Antibody Fv design against a BrnT family toxin

The target is a BrnT family toxin from Alphaproteobacteria: MDFEWDETKRLKNIKKHALDFIDAVVLFSNPHLTGLAKTIDAEERQLATGMIEDVCVNAVFTMRGSTIRIISMRRARDAEKQRYQKIFSS

The starting Fv, numbered sequentially along each chain: VH: QVQLVQSGAEVKKPGSSVKVSCKASGYNIKFSLINWVRQAPGQGLEWMGRIFLFLGVTDYNGKFKGRVTITADKSTSTAYMELSSLRSEDTAVYYCARSRNLPSGLEYWGQGTLVTVSS VL: DIVMTQTPLSLPVTPGEPASISCRSSKSLLLDDGYTLLYWYLQKPGQSPQLLIYQVSNRFSGVPDRFSGSGSGTDFTLKISRVEAEDVGVYYCAQIEGVELTFGGGTKVEIK

This is the structural model for those sequences.
Amino acid sequence: MDFEWDETKRLKNIKKHALDFIDAVVLFSNPHLTGLAKTIDAEERQLATGMIEDVCVNAVFTMRGSTIRIISMRRARDAEKQRYQKIFSS
Amino acid sequence: QVQLVQSGAEVKKPGSSVKVSCKASGYNIKFSLINWVRQAPGQGLEWMGRIFLFLGVTDYNGKFKGRVTITADKSTSTAYMELSSLRSEDTAVYYCARSRNLPSGLEYWGQGTLVTVSS
Amino acid sequence: DIVMTQTPLSLPVTPGEPASISCRSSKSLLLDDGYTLLYWYLQKPGQSPQLLIYQVSNRFSGVPDRFSGSGSGTDFTLKISRVEAEDVGVYYCAQIEGVELTFGGGTKVEIK
């Protein structure tokens, strides 16, 4: 499973959210939810909700073949966190 | 527990290169960030760069850009720091340190490797 | 480039008394999302550094509760409520901006 991103966006995401795109591999290697995001500029974007350590995270991504392109990451809101917990929590 | 074991002390001549190793072991080491920090005699700590073991992604302190190369062997959970064009001011103890992610800080440290640069 | 300035450079203490170390950054460390990536490390004599405090005020695992961190923006403080002999060493604050980590110059705490 391969990952890519825009380096400028990676740095902006760190400065805004204290979340680094390199940790997307952790999110996708653990139980996660996926769904469709709004398609913009003829490119389908998807959402993933998963865990990076003990933090619930939403990632916006798109597929480039088998490569996962990370567009943004933020901490999940309460409702998104509750939805994740209902499906994967024990 | 996480353990970081570094290669032994080195004596080098100016203009040469040094390569220090850092072998990580312990729980949940797969997604480790290995940082390199140096400390000249009697001085403070200076971050040099890091590598994400799983993906091989590197980030460097701009001060060292062009002289430091950080690499990894994922199969042995070992990181390497190579510093080229050595000068006497590069004499320092070189530490590796592990973080889980960027916000975690440098949670576990190796024992340090003394590199002495003298003619 | 962010500069991290620590005061005092040297702090002689009597065991059982409180100690306070200041760390000042050249610009605000408050991120847009409200996080502050400010850390404290201790290097005991002859040892590797060890993490004490992460993200301003959170004690790392195994760190005694006599250590506390506080502050915001550009001004941060590490406090030791009652210094013990094992607390001697050099204390470093550190910050992360983007992917770069910067240490302060250090504060040497020693028993007088």
């Amino acid at each position: 499973m391969d990952f890519e991103w825009d380096e400028t966006k990676r740095l902006k995401n760190i400065k805004k959210h204290a979340l680094d795109f390199i940790d997307a591999v952790v999110l996708f290697s653990n139980p996660h939810l996926t769904g469709l995001a709004k398609t913009i500029d003829a490119e389908e974007r998807q959402l993933a909700t998963g865990m990076i350590e003990d933090v619930c995270v939403n990632a916006v991504f798109t597929m480039r073949g088998s490569t996962i392109r990370i567009i943004s990451m933020r901490r999940a809101r309460d409702a998104e966190k509750q939805r994740y917990q209902k499906i994967f929590s024990s | 527990q996480v353990q970081l074991v570094q290669s032994g002390a080195e004596v080098k001549k100016p203009g040469s290169s040094v390569k220090v190793s850092c072998k990580a072991s312990g729980y949940n080491i797969k997604f480790s960030l290995i940082n390199w920090v140096r400390q000249a005699p009697g001085q403070g700590l200076e971050w040099m760069g890091r590598i994400f073991l799983f993906l091989g992604v590197t980030d460097y302190n701009g001060k060292f850009k062009g002289r430091v190369t950080i690499t990894a062997d994922k199969s042995t959970s070992t990181a390497y720091m190579e510093l080229s064009s050595l000068r006497s001011e590069d004499t320092a103890v070189y530490y590796c340190a592990r973080s889980r992610n960027l916000p975690s800080g440098l949670e576990y440290w190796g024992q340090g490797t003394l590199v002495t640069v003298s003619s | 480039d962010i500069v991290m300035t620590q005061t005092p450079l040297s702090l002689p203490v009597t065991p059982g008394e409180p100690a306070s170390i200041s760390c000042r950054s050249s610009k605000s460390l408050l991120l847009d999302d409200g996080y502050t990536l400010l850390y404290w490390y201790l290097q005991k004599p002859g040892q590797s550094p060890q993490l004490l405090i992460y993200q301003v005020s959170n004690r790392f695992s195994g760190v005694p509760d006599r250590f506390s961190g506080s502050g915001s923006g550009t001004d941060f403080t590490l406090k030791i409520s009652r210094v013990e002999a094992e607390d001697v060493g050099v204390y470093y604050c550190a910050q992360i901006e983007g992917v770069e980590l910067t240490f302060g110059g250090g504060t040497k705490v020693e028993i007088k």

All structures and binding effects described here come from computation, not from measurement.

The mutant heavy-chain Leu55Val + light-chain Leu37Met ranks far lower than the starting design, which remains the baseline. Leu55, in CDR-H2, only grazes the target's Trp5, Ile22 and Val25, while Leu37, in CDR-L1, rests on target Ala18. The mutant cannot be placed on the target with confidence, so there are no new contacts to show why these conservative swaps cost so much.

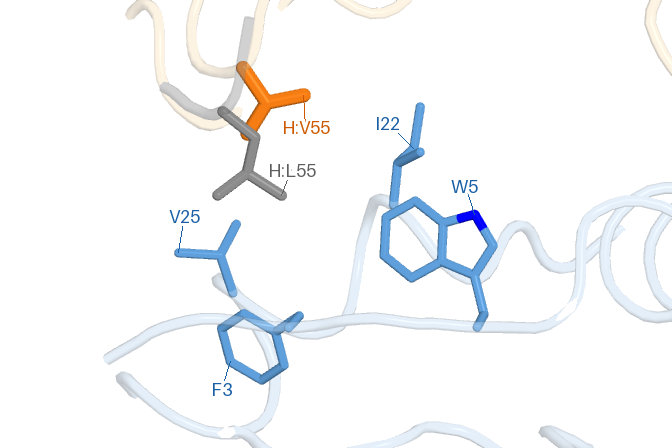
Heavy-chain Leu55Val near target Phe3, Trp5, Ile22 and Val25, with the old side chain gray, the new one orange and target residues blue. Only one of the repeated predictions is pictured each time, with dashes for its possible hydrogen bonds; some don't hold up in repeat predictions, and the text doesn't count them.

Heavy-chain Arg50Ile + light-chain Asp32Thr + Leu37Tyr is predicted to diminish binding greatly. In the baseline, Arg50 forms a salt bridge with target Asp20 despite lying near target Arg10, and Asp32 leans on target Lys16. Isoleucine cannot make that bridge, and tyrosine may crowd target Ala18, but again no reliable pose emerges. Both mutants so far replace Leu37, which casts suspicion on that position without isolating it.

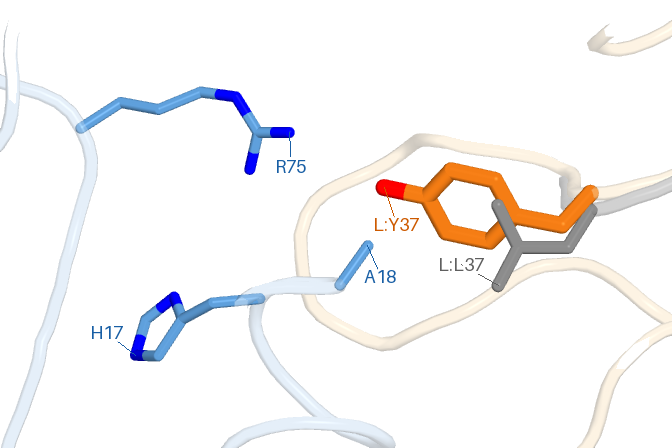
Light-chain Leu37Tyr, overlaid on the earlier design's pose, with target His17, Ala18 and Arg75.

Heavy-chain Asn101Pro + light-chain Glu97Asp is predicted to boost binding and becomes the baseline. Asn101, in CDR-H3, hardly reaches the target's Asp23 and Glu53, whereas proline sits against target Asp23 and Val26. Its neighbor Leu102 gains a backbone hydrogen bond to target Asp23 and packs against target Glu53. Light-chain position 97 only skims target Lys15 with either acid, so a better-seated CDR-H3 is the likelier explanation.

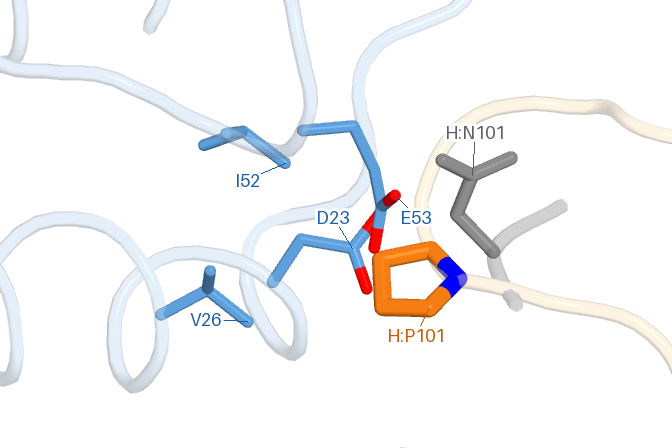
Heavy-chain Asn101Pro with target Asp23, Val26, Ile52 and Glu53.

With heavy-chain Phe31Asn + light-chain Tyr35Arg, predicted binding is essentially unchanged, and the baseline stands. Asparagine gives up the phenyl ring's packing on target Val25 and Val26. Tyr35 packs against and hydrogen-bonds to target Arg75; arginine instead bonds to the target backbone at His17 and Ala18, while bringing a like charge near Arg75. Heavy-chain Lys30 and Leu33 pick up contacts with target Val25 and Ile22, respectively, so gains and losses may cancel.

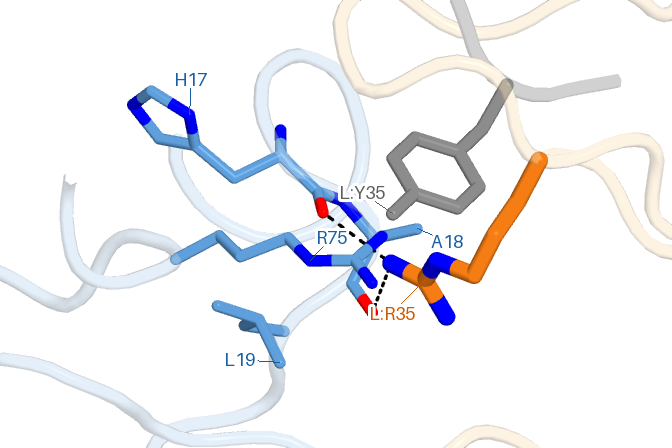
Light-chain Tyr35Arg with target His17, Ala18, Leu19 and Arg75.

Heavy-chain Pro101Ala + light-chain Asp33Glu ranks higher, and both changes are carried forward. Alanine keeps the contact with target Asp23 and trades target Val26 for Ile22, suggesting that a compact nonpolar side chain can serve here without proline's ring. Glu33 still packs and hydrogen-bonds with target His17, though the backbone bond to target Lys16 disappears. Heavy-chain Leu33 and Arg100 add packing on target Ile22 and Glu53, respectively, but neither change can be credited alone.

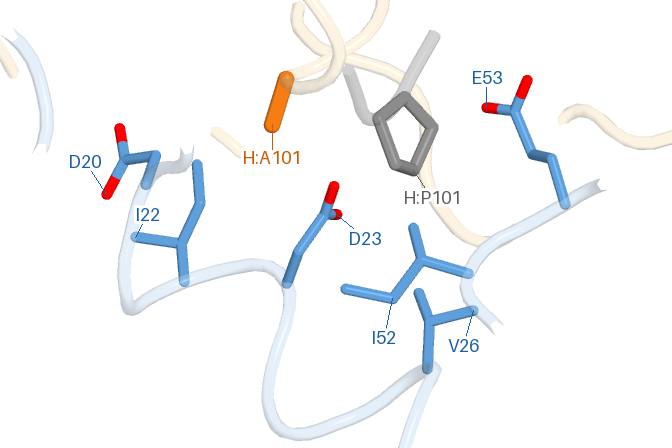
Heavy-chain Pro101Ala with target Asp20, Ile22, Asp23, Val26, Ile52 and Glu53.

Heavy-chain Phe52Leu + Pro103Thr is less likely to bind, by the model, and is dropped. Phe52 spans the target's Ile22 and Val25, a hydrophobic patch on a helix, while the smaller leucine reaches only Ile22. Threonine sits more firmly on target Ala18 than Pro103 does, but heavy-chain Arg50 loses its salt bridge to target Asp20. Thinner coverage of the patch is one plausible cause.

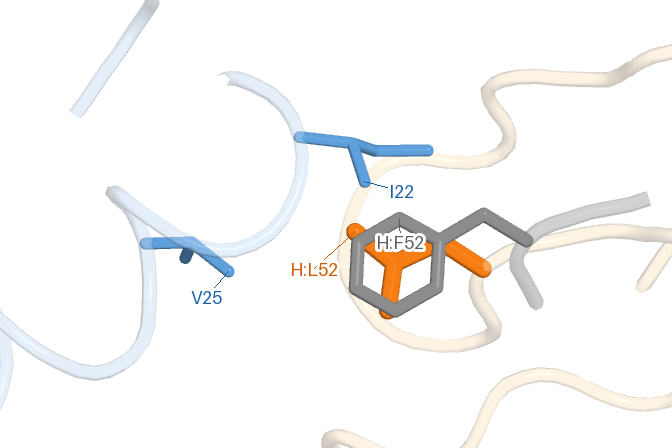
Heavy-chain Phe52Leu with target Ile22 and Val25.

Predicted binding is sharply reduced by heavy-chain Phe31Trp + Phe52Val. Tryptophan covers target Val25 and Val26 just as phenylalanine does, but Val52 retains only target Ile22. Heavy-chain Val57 and Ala101 also come away from that isoleucine, and light-chain Val99 leaves target Leu11. Together with the leucine result, this suggests that position 52 needs a broad nonpolar surface, although the bulkier Trp31 may share the blame.

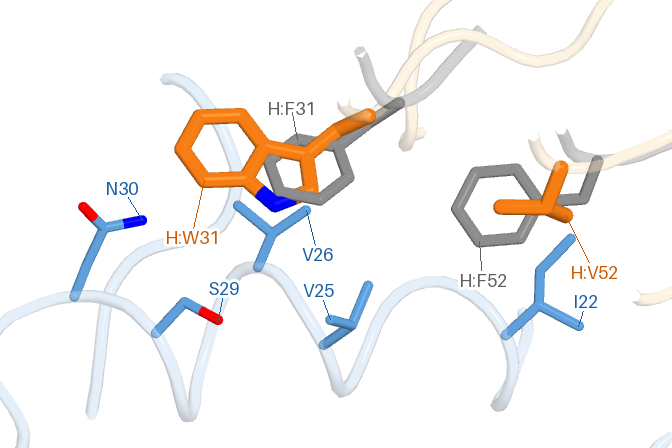
Heavy-chain Phe31Trp + Phe52Val with target Ile22, Val25, Val26, Ser29 and Asn30.

Heavy-chain Phe54Ile + Ala101Pro + Pro103Leu is predicted to be advantageous and takes over as the baseline. Ile54 preserves the contact with target Val25, and the restored Pro101 again lies on target Asp23 and Val26. Leu103 packs against target Ala18, which proline scarcely reaches. Light-chain Asp32 and Glu33 also gain backbone hydrogen bonds to target Lys15 and Lys16, respectively. The benefit may come from a closer fit of both CDR-H3 and CDR-L1, and belongs to the changes as a set.

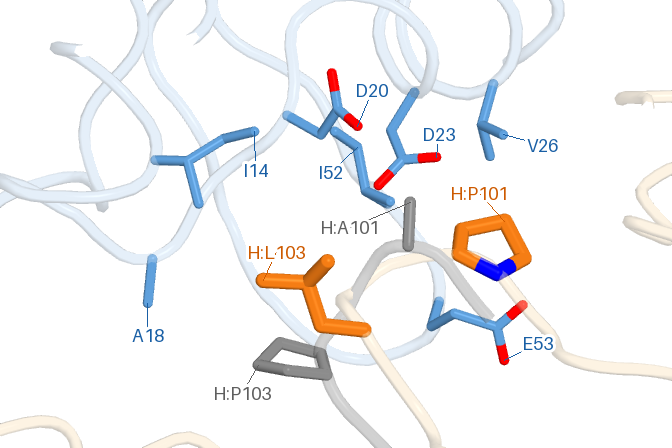
Heavy-chain Ala101Pro + Pro103Leu with target Ile14, Ala18, Asp20, Asp23, Val26, Ile52 and Glu53.

Heavy-chain Phe31Met + Leu103Ile is predicted to be tolerated, with no gain over the baseline. Phe31 by now covers target Val25, Val26 and Ser29, whereas methionine only brushes the latter two. Isoleucine meets target Ala18 as leucine does. As with Phe31Asn, the ring at position 31 appears dispensable despite its contacts.

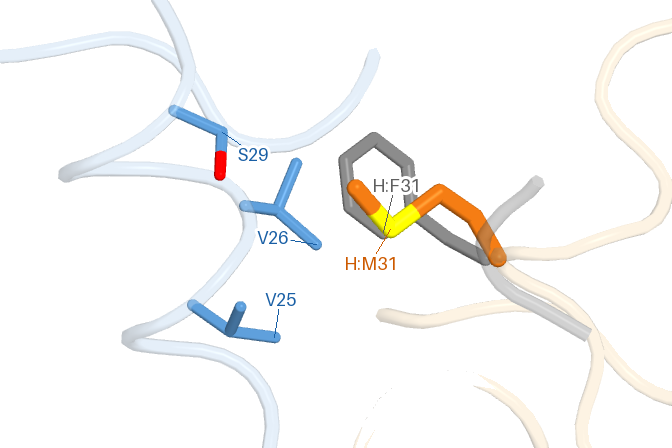
Heavy-chain Phe31Met with target Val25, Val26 and Ser29.

Heavy-chain Asp59Lys + light-chain Asp97Val is predicted to be damaging. In the current baseline, Asp59 forms a salt bridge with target Arg10, though it lies near target Glu7, and Asp97 forms one with target Lys15. Neither replacement holds a stable contact with the target. Losing acidic partners for these basic residues probably explains the drop, but the share of each is unknown.

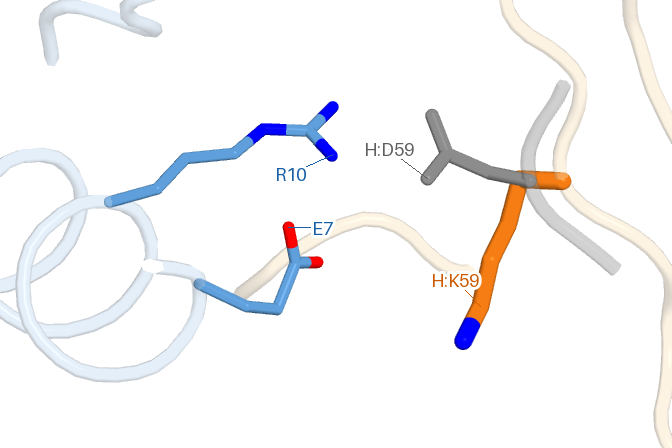
Heavy-chain Asp59Lys with target Glu7 and Arg10.

The mutant heavy-chain Asp59Glu + light-chain Asp32Ser ranks level with the baseline and is not adopted. Glutamate keeps the bridge to target Arg10 and remains near target Glu7, suggesting that charge matters more than length here. Serine still rests on target Lys16, and the backbone hydrogen bond to target Lys15 is lost at no evident cost.

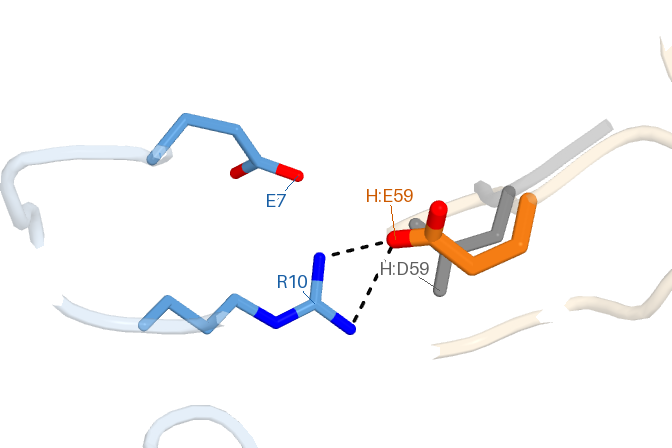
Heavy-chain Asp59Glu with target Glu7 and Arg10.

Heavy-chain Leu55Ile + light-chain Glu33Lys leaves predicted binding about where it is. Isoleucine stays on target Val25 and exchanges target Phe3 for Ile22. Lys33 loses the hydrogen bond to target His17 but keeps the backbone bond to target Lys16 and the packing on both residues. Those retained contacts need no particular charge, which may be why the reversal is tolerated.

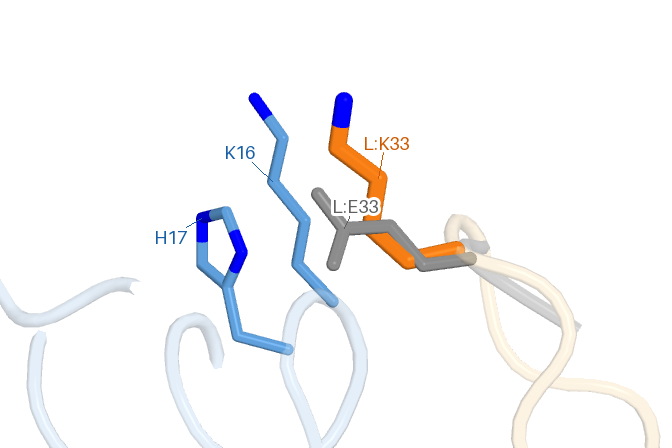
Light-chain Glu33Lys with target Lys16 and His17.

Heavy-chain Pro101Gly + Leu103Gln ranks far lower. Glycine has no side chain to lay on target Val26 and makes only glancing contact with target Asp23. Glutamine replaces packing on target Ala18 with a hydrogen bond to its backbone. Between them, Leu102 shifts toward target Ile14, losing its backbone bond to target Asp23 and its hold on target Ile52 and Glu53. A more flexible loop may fail to keep that leucine seated.

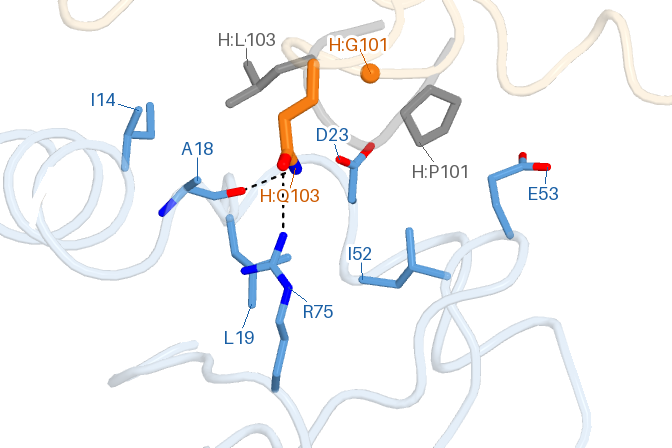
Heavy-chain Leu103Gln + Pro101Gly with target Ile14, Ala18, Leu19, Asp23, Ile52, Glu53 and Arg75.

Predicted binding is reduced for heavy-chain Phe52Arg + Pro101Arg + light-chain Glu33Lys. Arg52 stays on target Ile22 and forms a salt bridge with target Asp23, but abandons target Val25. Arg101 leaves target Asp23 and Val26 to pack on target Ile52 and pair with target Asp54, and heavy-chain Leu102 loses target Ile52 and Glu53. Lys33 behaves as in the earlier tolerated mutant, so the arginines are the likelier cause: their salt bridges apparently do not repay the lost packing.

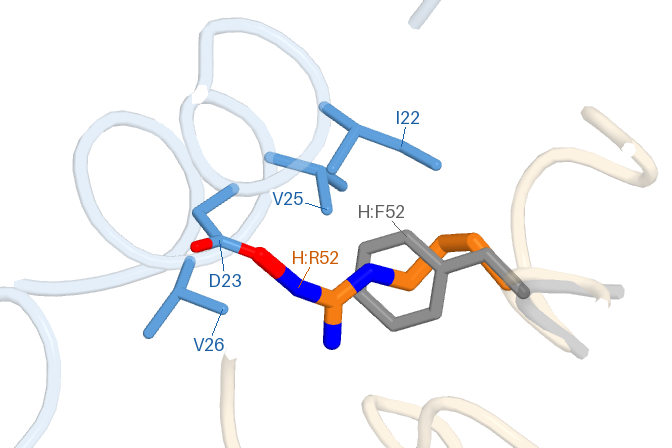
Heavy-chain Phe52Arg with target Ile22, Asp23, Val25 and Val26.

Heavy-chain Ile54Val + Leu103Met + light-chain Asp32Trp is about as likely to bind as the baseline, by the model, and is not kept. Valine still touches target Val25, and methionine moves from target Ala18 to Ile14. Tryptophan preserves both the backbone bond to target Lys15 and the packing on target Lys16, so light-chain position 32 seems to accept very different side chains.

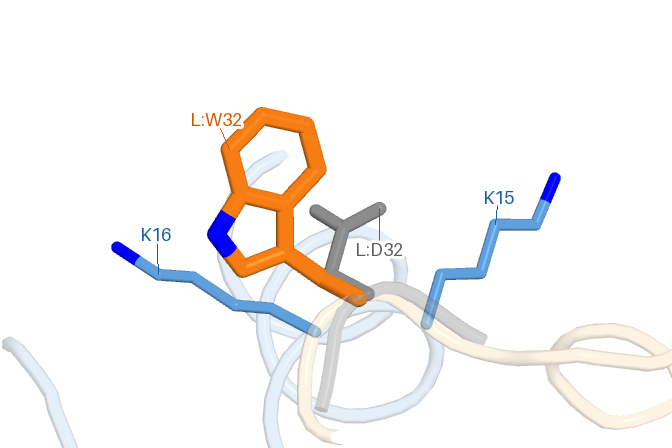
Light-chain Asp32Trp with target Lys15 and Lys16.

Heavy-chain Pro101Gly + Leu103Phe is predicted to be severely damaging. Phenylalanine spreads over the target's Ile14, Ala18, Leu19 and Asp20, more widely than leucine. Yet Gly101 again hardly meets target Asp23, and Leu102 again loses its backbone bond to that residue and its packing on target Ile52. The same pattern with two unlike residues at position 103 points to glycine, though it is never tested alone.

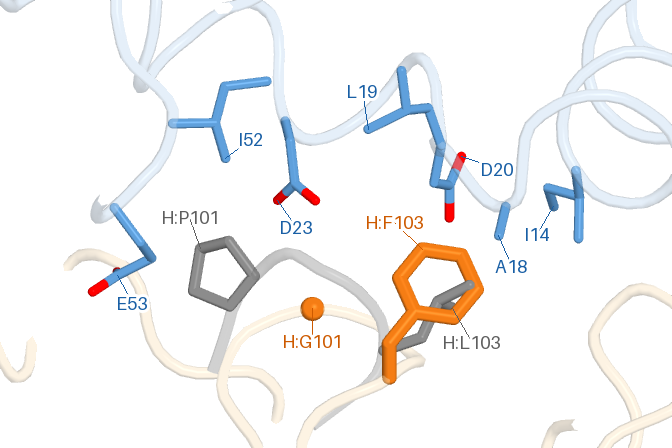
Heavy-chain Leu103Phe + Pro101Gly with target Ile14, Ala18, Leu19, Asp20, Asp23, Ile52 and Glu53.

The best design carries heavy-chain Phe54Ile + Asn101Pro + Pro103Leu + light-chain Asp33Glu + Glu97Asp. It ranks far higher than the start, and its interface is predicted with confidence.

Its sequence is: VH: QVQLVQSGAEVKKPGSSVKVSCKASGYNIKFSLINWVRQAPGQGLEWMGRIFLILGVTDYNGKFKGRVTITADKSTSTAYMELSSLRSEDTAVYYCARSRPLLSGLEYWGQGTLVTVSS VL: DIVMTQTPLSLPVTPGEPASISCRSSKSLLLDEGYTLLYWYLQKPGQSPQLLIYQVSNRFSGVPDRFSGSGSGTDFTLKISRVEAEDVGVYYCAQIDGVELTFGGGTKVEIK

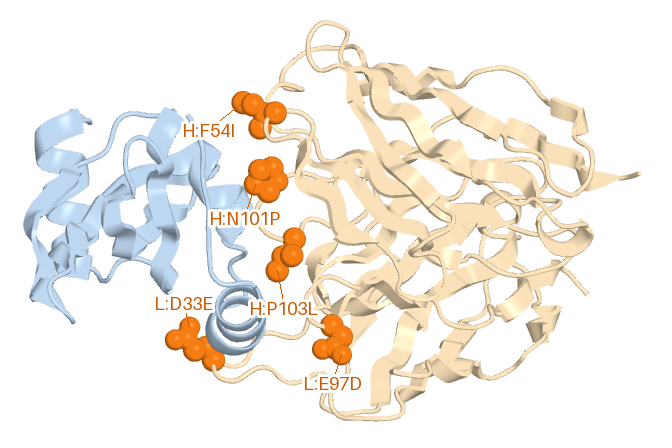
The final complex, with the target pale blue, the binder pale orange and side chains that differ from the start as orange spheres.

Against this target, the predictions favor nonpolar cover for the helical patch of Ile22, Val25 and Val26, with phenylalanine at heavy-chain 52 and aliphatic residues at 54 and 55. In CDR-H3, they favor proline or alanine at 101, Leu102 bonded through its backbone to target Asp23 and packed on target Ile52, Glu53 and Val55, and leucine, isoleucine or methionine at 103 near target Ala18 or Ile14.

The favored charge pairs are an acid at heavy-chain 59 for target Arg10, light-chain Asp97 for target Lys15, and heavy-chain Arg100, never varied, for target Glu53. Light-chain 32 and 33 follow the target's Lys15 to His17 and, like heavy-chain 31, leave latitude in side chain.

The predictions disfavor glycine or arginine at heavy-chain 101, smaller or charged replacements for heavy-chain Phe52, and removing the acids at heavy-chain 59 and light-chain 97 together. Replacing light-chain Leu37 or heavy-chain Arg50, or shortening heavy-chain Leu55, also warrants caution. All of these lessons are inferred from mutants carrying several changes at once.